The starting design was a 120-residue nanobody modelled against a TonB C-terminal domain-containing protein from unclassified Acidobacteriota. Every structure and binding effect described here was computed, and none was measured. Residues are numbered sequentially along each chain, without an antibody numbering scheme.

Target: MGGVVGGLPQAPPPPARVVRIGGQLVAPRKVRDVQPVYPDLAVQSRVSAVVILEARVDTRGHVKTVTVLKGHPLFDDAALAAVKQWRYQPLLLNGEPTEFILTVTVLFNLQNR

Starting nanobody: EVQLAESGGGLVEPGGSLRLSCAASGRFKRLSLMGWGRQAPGKQRELVATINSRGSTYYVDSVKGRFTISRDNAKNTVYLQMNSLKPEDTAVYYCNALYKDLDGRKRTSWGQGTQVTVSS

In silico complex, binder last:
Amino acid sequence: MGGVVGGLPQAPPPPARVVRIGGQLVAPRKVRDVQPVYPDLAVQSRVSAVVILEARVDTRGHVKTVTVLKGHPLFDDAALAAVKQWRYQPLLLNGEPTEFILTVTVLFNLQNR
Amino acid sequence: EVQLAESGGGLVEPGGSLRLSCAASGRFKRLSLMGWGRQAPGKQRELVATINSRGSTYYVDSVKGRFTISRDNAKNTVYLQMNSLKPEDTAVYYCNALYKDLDGRKRTSWGQGTQVTVSS
């Protein structure tokens, strides 16, 4: 404590560590899964699609931000709305709750209504 | 509840143009996906065009290049510019909106429709 650079001005500490899920780092279990709403306009067209999103999950397991990586104009709004309501178990790295980023996939077909 | 009011339908000659409008009013927190479906006599309602809250559009192949969908979020209005109209475009055109109501629930609404007739 006294030997650290505490006697000199220091930059503010960086934001909470954020890690990207992948490789050997496995995402925590999803504990709240909200299904997307299939749009009425698309029902008779029988359109199916996969929306790929990137979600940032905070230290409490709540989805903070969601970005569409590969989307579909019919389904992006529904996918965003659903994923924003998901919740995960907190990620603990060395006992410390850590924010994480992961890629998620949302499937749209007529059975998912 | 959201009410959708369509306008702009009518009778036109082949090759002509029409512009449909659909204004949303009533109680809601936010509109998301909006668009147009159409129903010709003896057929099921089919998708025509959509525009999402991010401005991305989708068109069925039969209207691609001829129809343009746009929206004015300040007026809660969606438009369908229909050019190079063909007799097979004859139908009742219905506006649809996906919205979040005041309780935060996802809802959908359809307009009552506006007739478009393309005849020689």
């Amino acid at each position: 404590m006294g030997g650290v650079v505490g006697g000199l001005p220091q930059a503010p500490p960086p934001p909470a560590r954020v890690v990207r899920i992948g490789g050997q780092l496995v995402a925590p279990r999803k504990v709240r899964d909200v299904q997307p709403v299939y749009p009425d306009l698309a029902v008779q067209s029988r359109v199916s699609a996969v929306v790929i999103l990137e979600a940032r999950v905070d230290t409490r397991g709540h989805v903070k931000t969601v970005t569409v990586l590969k989307g579909h104009p019919l389904f992006d709004d529904a996918a965003l709305a659903a994923v924003k309501q998901w919740r995960y178990q907190p990620l603990l790295l060395n006992g410390e709750p850590t924010e994480f980023i992961l890629t998620v996939t949302v499937l749209f077909n007529l059975q998912n209504r | 509840e959201v009410q959708l009011a369509e306008s702009g339908g009518g009778l036109v000659e082949p090759g002509g143009s029409l512009r449909l409008s659909c204004a949303a009013s009533g109680r809601f927190k936010r509109l998301s996906l909006m668009g147009w479906g159409r129903q010709a006599p003896g057929k099921q309602r089919e998708l025509v065009a959509t525009i999402n809250s991010r401005g991305s559009t989708y068109y069925v192949d039969s209207v691609k290049g001829r129809f343009t969908i746009s929206r004015d979020n300040a007026k809660n209005t969606v438009y369908l510019q229909m050019n190079s109209l063909k007799p097979e475009d004859t139908a009742v055109y219905y506006c649809n909106a996906l919205y979040k109501d005041l309780d935060g629930r996802k809802r959908t609404s359809w307009g009552q429709g506006t007739q478009v007739t393309v005849s020689s």

The nanobody covered the target's Leu41 and Leu74 with Leu33 of CDR1, Leu47 of the framework, Thr50 and Tyr58 of CDR2, and Asn96 of CDR3. CDR2 also made polar contacts with the target's Pro73 backbone, Asp76 and Asp77, while the binder's Thr108 and Trp110 lay against target Asp40. This design was the first baseline, and each mutant was built on and compared with the best design up to that point.

The first mutant combined Ser32Lys, Leu33Ile, Ser53Asn and Tyr58Leu. Both serines and the Leu33 backbone had contacted target Asp77, and Leu33 and Tyr58 had flanked target Leu74. Predicted binding was severely compromised. No reliable pose emerged, so no single substitution could be blamed.

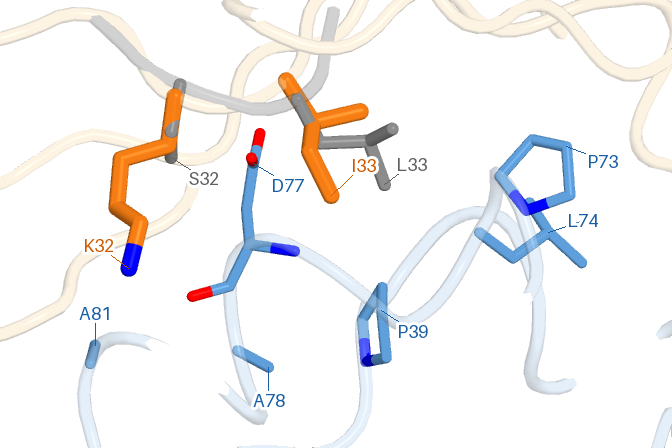
Leu33Ile and Ser32Lys overlaid on the earlier pose near target Leu74 and Asp77, with old side chains gray, new ones orange and target residues blue. Throughout, dashed lines are the polar contacts of just the one model drawn; the discussion ignores those that don't recur across predictions.

Next came Asn52Phe, Ser53Lys, Arg54Tyr and Ser56Gly, in the CDR2 stretch that had held the target's Pro73, Asp76 and Asp77. The set hurt predicted binding badly. The nanobody could not be placed with confidence, perhaps because several polar anchors were replaced together.

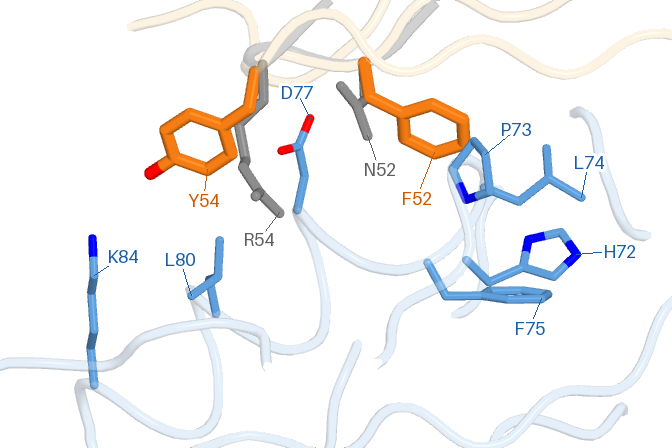
Asn52Phe and Arg54Tyr overlaid on the earlier pose near target Pro73 and Asp77.

Another sequence contained Asn52His, Arg54Asn, Asn96Asp and Lys106His. The original residues had met the target at Pro73, Asp76, Leu41 and, faintly, Val37 and Ala81, respectively. It was predicted to bind far more loosely. The pose was again uncertain, leaving no contacts to explain the loss.

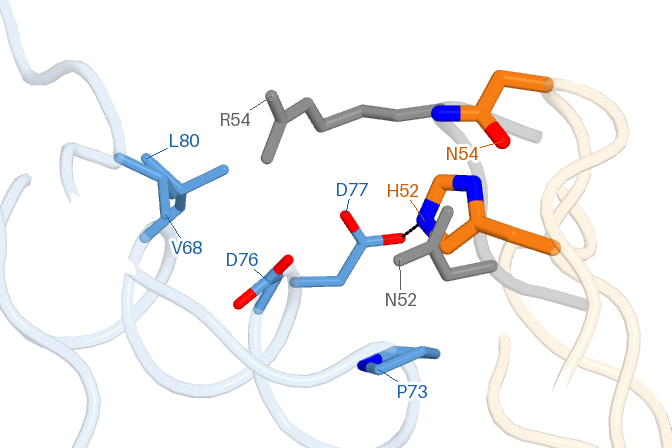
Asn52His and Arg54Asn near target Pro73, Asp76 and Asp77.

Thr50Glu replaced a small residue that had rested on the target's Leu41 and Leu74. The result was a looser predicted binder than the baseline. Glutamate reached only Leu74, and the binder's Leu33 lost its backbone hydrogen bond to target Asp77. A charge was probably ill suited to this hydrophobic patch.

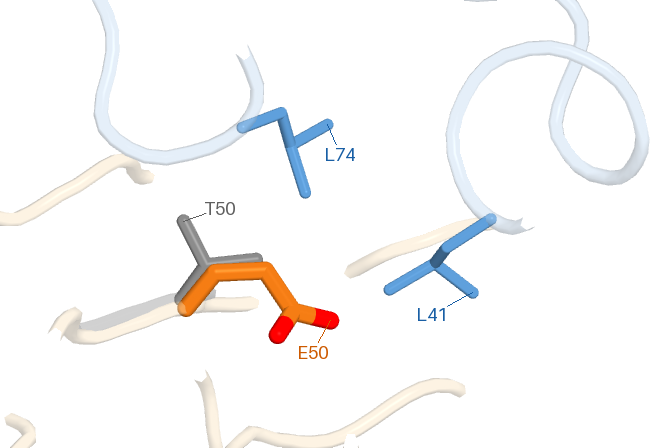
Thr50Glu by target Leu41 and Leu74, with the old binder overlaid on the new pose.

Ser53Thr, Arg54Lys, Tyr58Trp and Lys106Thr were made together, at positions that had contacted the target's Asp77, Asp76, His72 and Leu74, and marginally Val37 and Ala81. The computed effect was lower affinity. Trp58 hydrogen-bonded to target His72, but the pose shifted and the other new residues found no stable partner. Chemically similar replacements apparently failed to preserve the geometry at the aspartates.

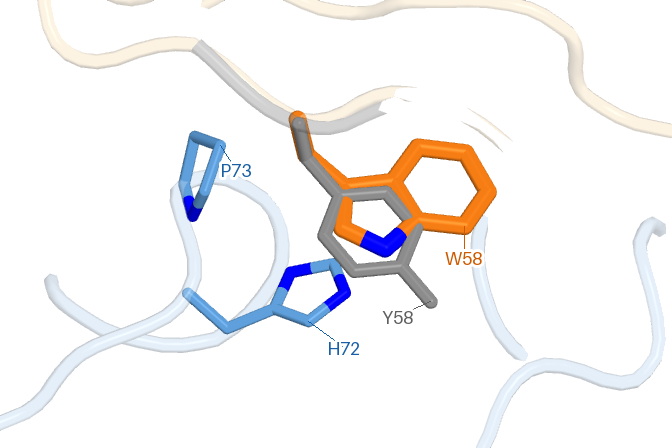
Tyr58Trp by target His72 and Pro73, with the old binder overlaid on the new pose.

Arg54Asn was then made alone, where arginine had formed a salt bridge with target Asp76. Binding would probably be about unchanged. Asparagine made no lasting contact, which suggested that the salt bridge had contributed little.

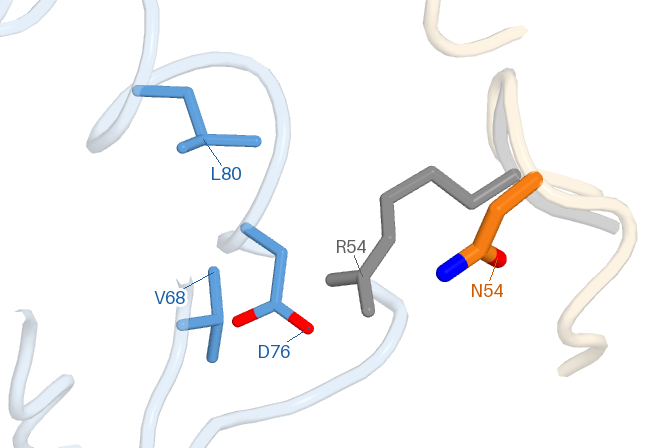
Arg54Asn near target Val68, Asp76 and Leu80.

Tyr58Phe removed the hydroxyl from a ring lying on the target's His72 and Leu74. It made little difference to predicted binding. Phenylalanine kept both contacts and added target Pro73, so the hydroxyl seemed dispensable. The baseline retained tyrosine.

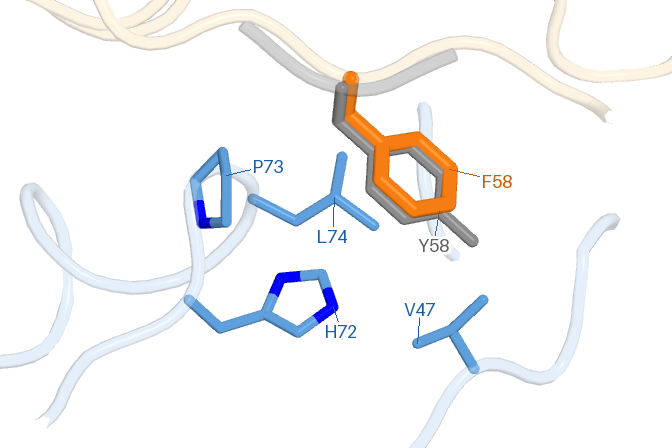
Tyr58Phe by target His72, Pro73 and Leu74.

Tyr58Met put a flexible chain in place of the same ring. This sequence was expected to bind more loosely. Methionine still reached the target's His72 and Leu74, but the binder's Ser56 left target Pro73, and new contacts elsewhere did not compensate. A flat, rigid ring may have supported CDR2 better.

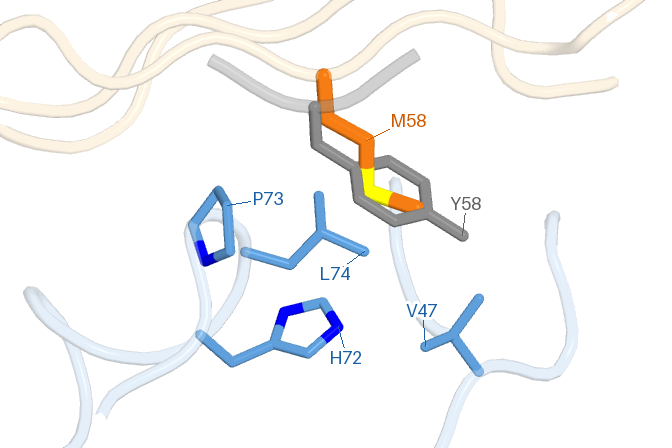
Tyr58Met by target His72, Pro73 and Leu74.

Arg54Leu exchanged the salt-bridge partner of target Asp76 for a nonpolar residue. The mutant was a tighter predicted binder and became the baseline. Leucine settled against the target's Val68 and Asp76, and the binder's Asn52 gained a hydrogen bond to Asp76. Since asparagine had been neutral here, the gain probably came from leucine's hydrophobic shape more than from losing the charge.

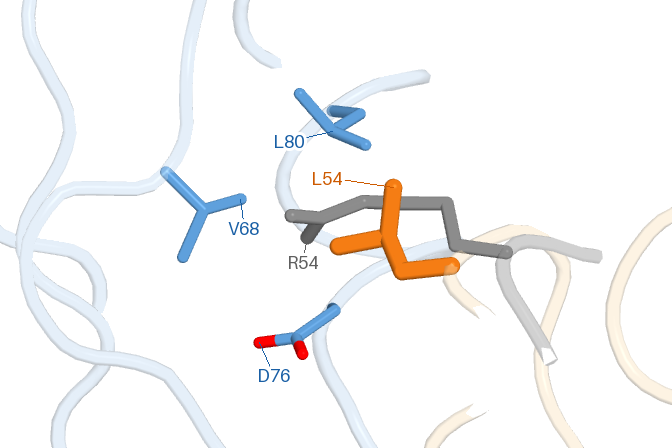
Arg54Leu near target Val68, Asp76 and Leu80.

Lys106Gln changed a CDR3 residue that by now lay on target Val37. It was computed to enhance affinity and was carried forward. Glutamine also reached target Ala81, while the binder's Leu98 met target Val37 and Ala78, and its Thr108 hydrogen-bonded to target Asp40. A neutral side chain may have let CDR3 sit closer to this nonpolar surface, although the contacts just gained at positions 52 and 54 disappeared.

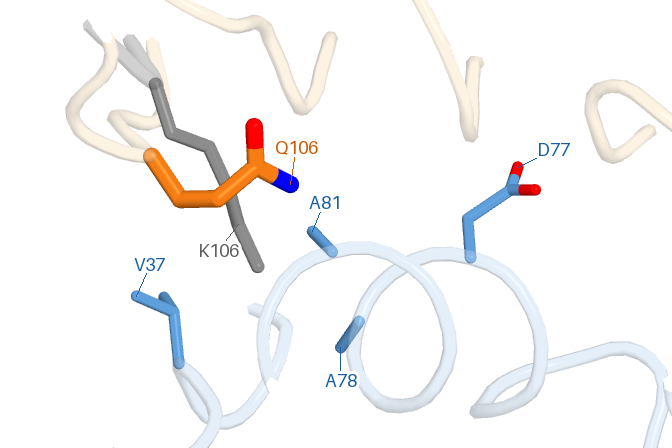
Lys106Gln by target Val37, Ala78 and Ala81.

Arg30Phe altered a CDR1 residue with no consistent target contact. Predicted binding was essentially untouched, and the baseline stayed. Phenylalanine made no regular contact either, presumably being too far away.

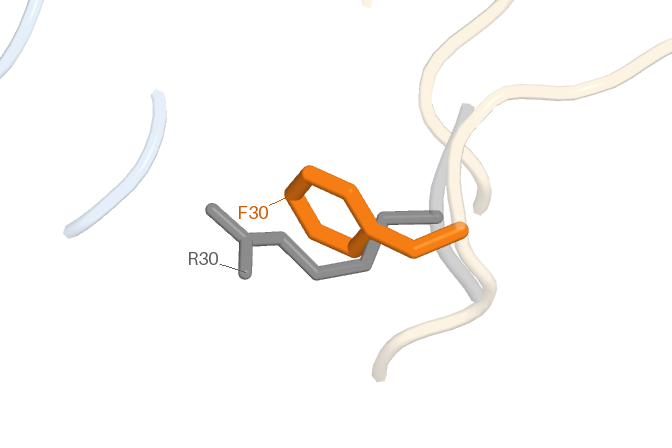
Arg30Phe, with no target residue near enough to draw.

Leu33Trp enlarged a residue that had touched the target's Pro39 and Leu74 and bonded to Asp77 through its backbone. It sharply hurt predicted binding. Tryptophan contacted target Leu41 and hydrogen-bonded to the Leu74 backbone, but the Asp77 bond vanished and the binder's Thr50 lost Leu41. The double ring was probably too bulky to leave the backbone in place.

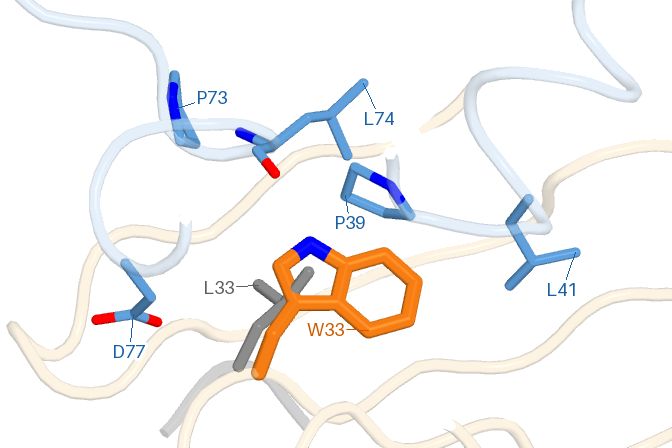
Leu33Trp among target Pro39, Leu41, Leu74 and Asp77.

The next sequence carried Thr50Asn, Ser56Gly, Gly104Asn and Gln106Leu. Thr50 had touched the target's Leu41 and Leu74, Ser56 its Pro73, and Gln106 its Val37 and Ala81, while Gly104 had grazed its Gln85. Predicted binding was about as tight as before, and none was kept. Leu106 added target Ala78, but Asn50 lost Leu41 and Gly56 scarcely reached Pro73, so gains and losses may have cancelled.

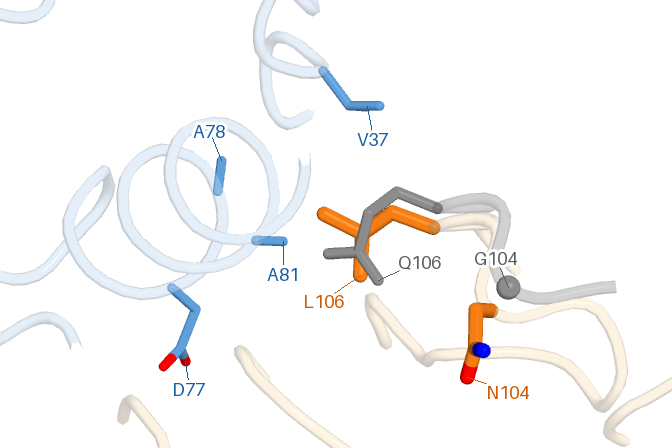
Gln106Leu and Gly104Asn, shown with target Val37, Ala78 and Ala81.

Arg30Phe, Ser32Gly, Lys100Trp and Asp103Glu were combined. Of the old residues, only Ser32 had a regular contact, with target Asp77. The result was a tighter predicted binder and the new baseline. Trp100 spread over the target's Asp77, Ala78 and Ala81, and binder residues 52 and 54 regained target Asp76. Phe30 and Gly32 only brushed Asp77, and Glu103 had no steady partner. A broad ring on small helical residues was a plausible cause, but Lys100Trp was never tested alone.

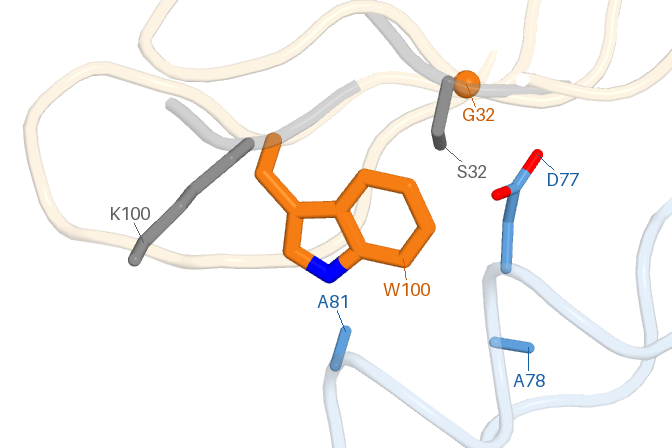
Lys100Trp and Ser32Gly by target Asp77, Ala78 and Ala81.

Asn96Gln lengthened a side chain resting on target Leu41. It was computed to preserve affinity and was not adopted. Glutamine kept the contact, while the binder's Leu33 gained Leu41 and its Leu47 and Thr50 lost it, apparently an even trade.

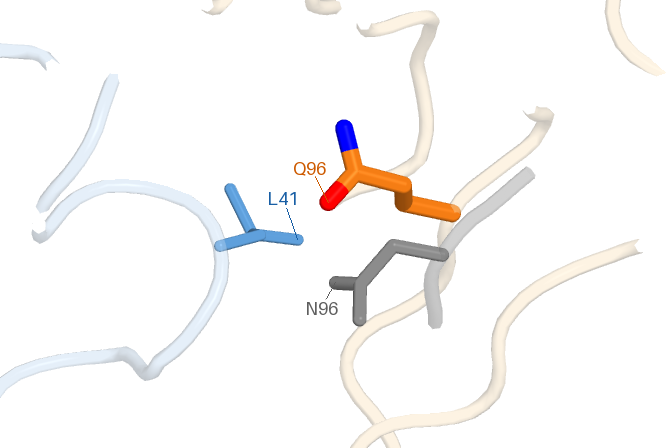
Asn96Gln against target Leu41.

Leu33Tyr replaced the leucine that now touched target Leu74 and still bonded to Asp77 through its backbone. Binding would probably be much the same, so leucine stayed. Tyrosine added the target's Pro39 and Leu41, including a hydrogen bond to the Leu41 backbone, but the binder's Thr50 and Asn96 lost Leu41. Unlike tryptophan, it preserved the Asp77 bond, which may explain why it was tolerated.

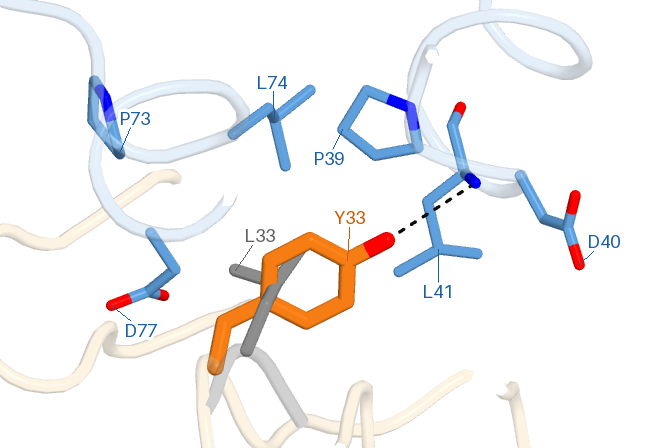
Leu33Tyr among target Pro39, Leu41, Leu74 and Asp77.

Phe30Asn, Thr50Ile, Ser53Lys and Gln106Glu formed another mutant. Phe30 had skimmed target Asp77, Thr50 had lain on the target's two leucines, and Ser53 and Gln106 had hydrogen-bonded to its Asp77 and Val37 backbone, respectively. The set greatly hurt predicted binding. Ile50 and Glu106 kept their predecessors' contacts, but Lys53 retained only its backbone bond to Asp77, and binder residues 52 and 54 lost target Asp76. Disruption of this polar cluster may have contributed, though no substitution was isolated.

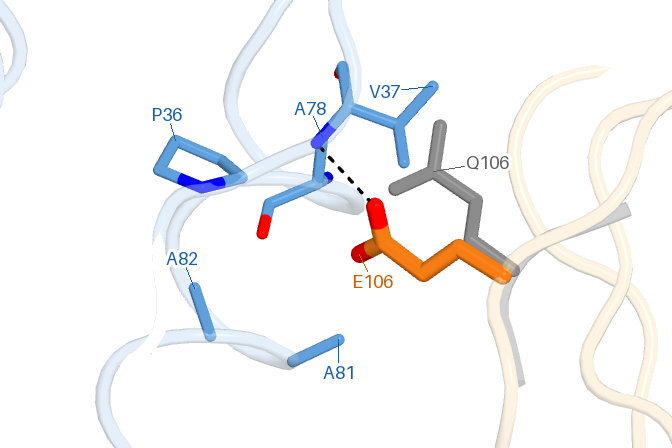
Gln106Glu by target Val37, Ala78 and Ala81.

Gly32Arg, Asn52Val, Ser53Tyr and Tyr58Thr changed residues that had met the target's Asp77, Asp76 and the loop from His72 to Leu74. This sequence was predicted to bind far more loosely. No dependable pose was found, possibly because CDR2 lost both its hydrogen-bonding side chains at 52 and 53 and its aromatic ring.

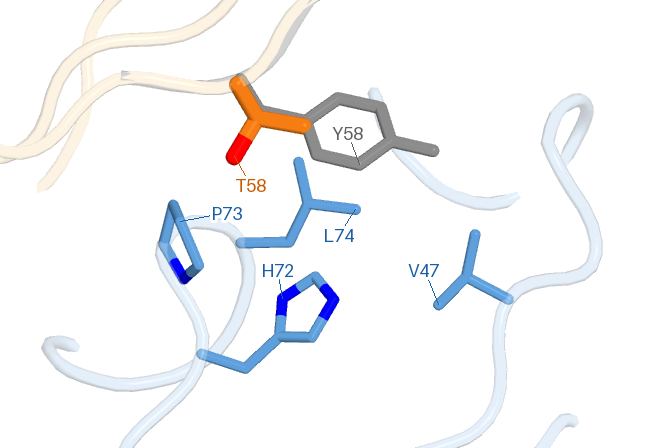
Tyr58Thr overlaid on the earlier pose by target His72, Pro73 and Leu74.

The best design overall carried Arg30Phe, Ser32Gly, Arg54Leu, Lys100Trp, Asp103Glu and Lys106Gln. It was predicted to bind far better than the start, with a confidently modelled interface.

Final nanobody: EVQLAESGGGLVEPGGSLRLSCAASGRFKFLGLMGWGRQAPGKQRELVATINSLGSTYYVDSVKGRFTISRDNAKNTVYLQMNSLKPEDTAVYYCNALYWDLEGRQRTSWGQGTQVTVSS

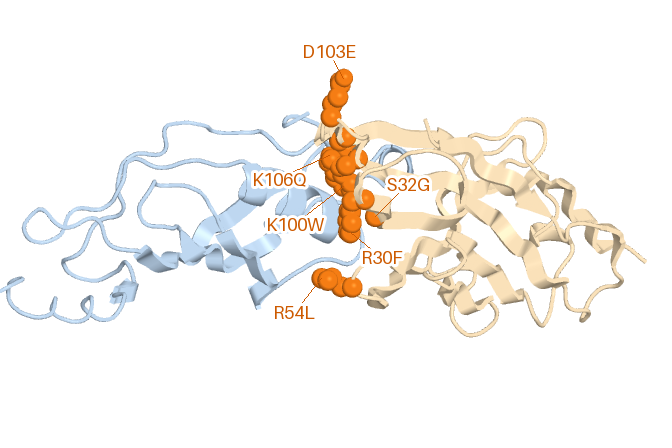
The final complex, with the target pale blue, the binder pale orange and side chains that differ from the start as orange spheres.

The predictions favored uncharged cover over the target's Leu41 and Leu74, supplied by the binder's Leu33, Leu47, Thr50, Asn96 and Trp110, with tyrosine or phenylalanine at 58 against the target's His72 loop. At the target's Asp76 and Asp77, they favored hydrogen bonds from the binder's Asn52, Ser53 and residue 33 backbone, with leucine preferred to a salt bridge at 54. Every mutant replacing Asn52 or Ser53 fared worse, although always alongside other substitutions. Toward the target's Val37, Ala78 and Ala81, they favored glutamine over lysine at binder position 106 and, less certainly, tryptophan at 100. The choices they disfavored were glutamate at 50, tryptophan at 33, methionine at 58 and wholesale changes to the polar residues of CDR2.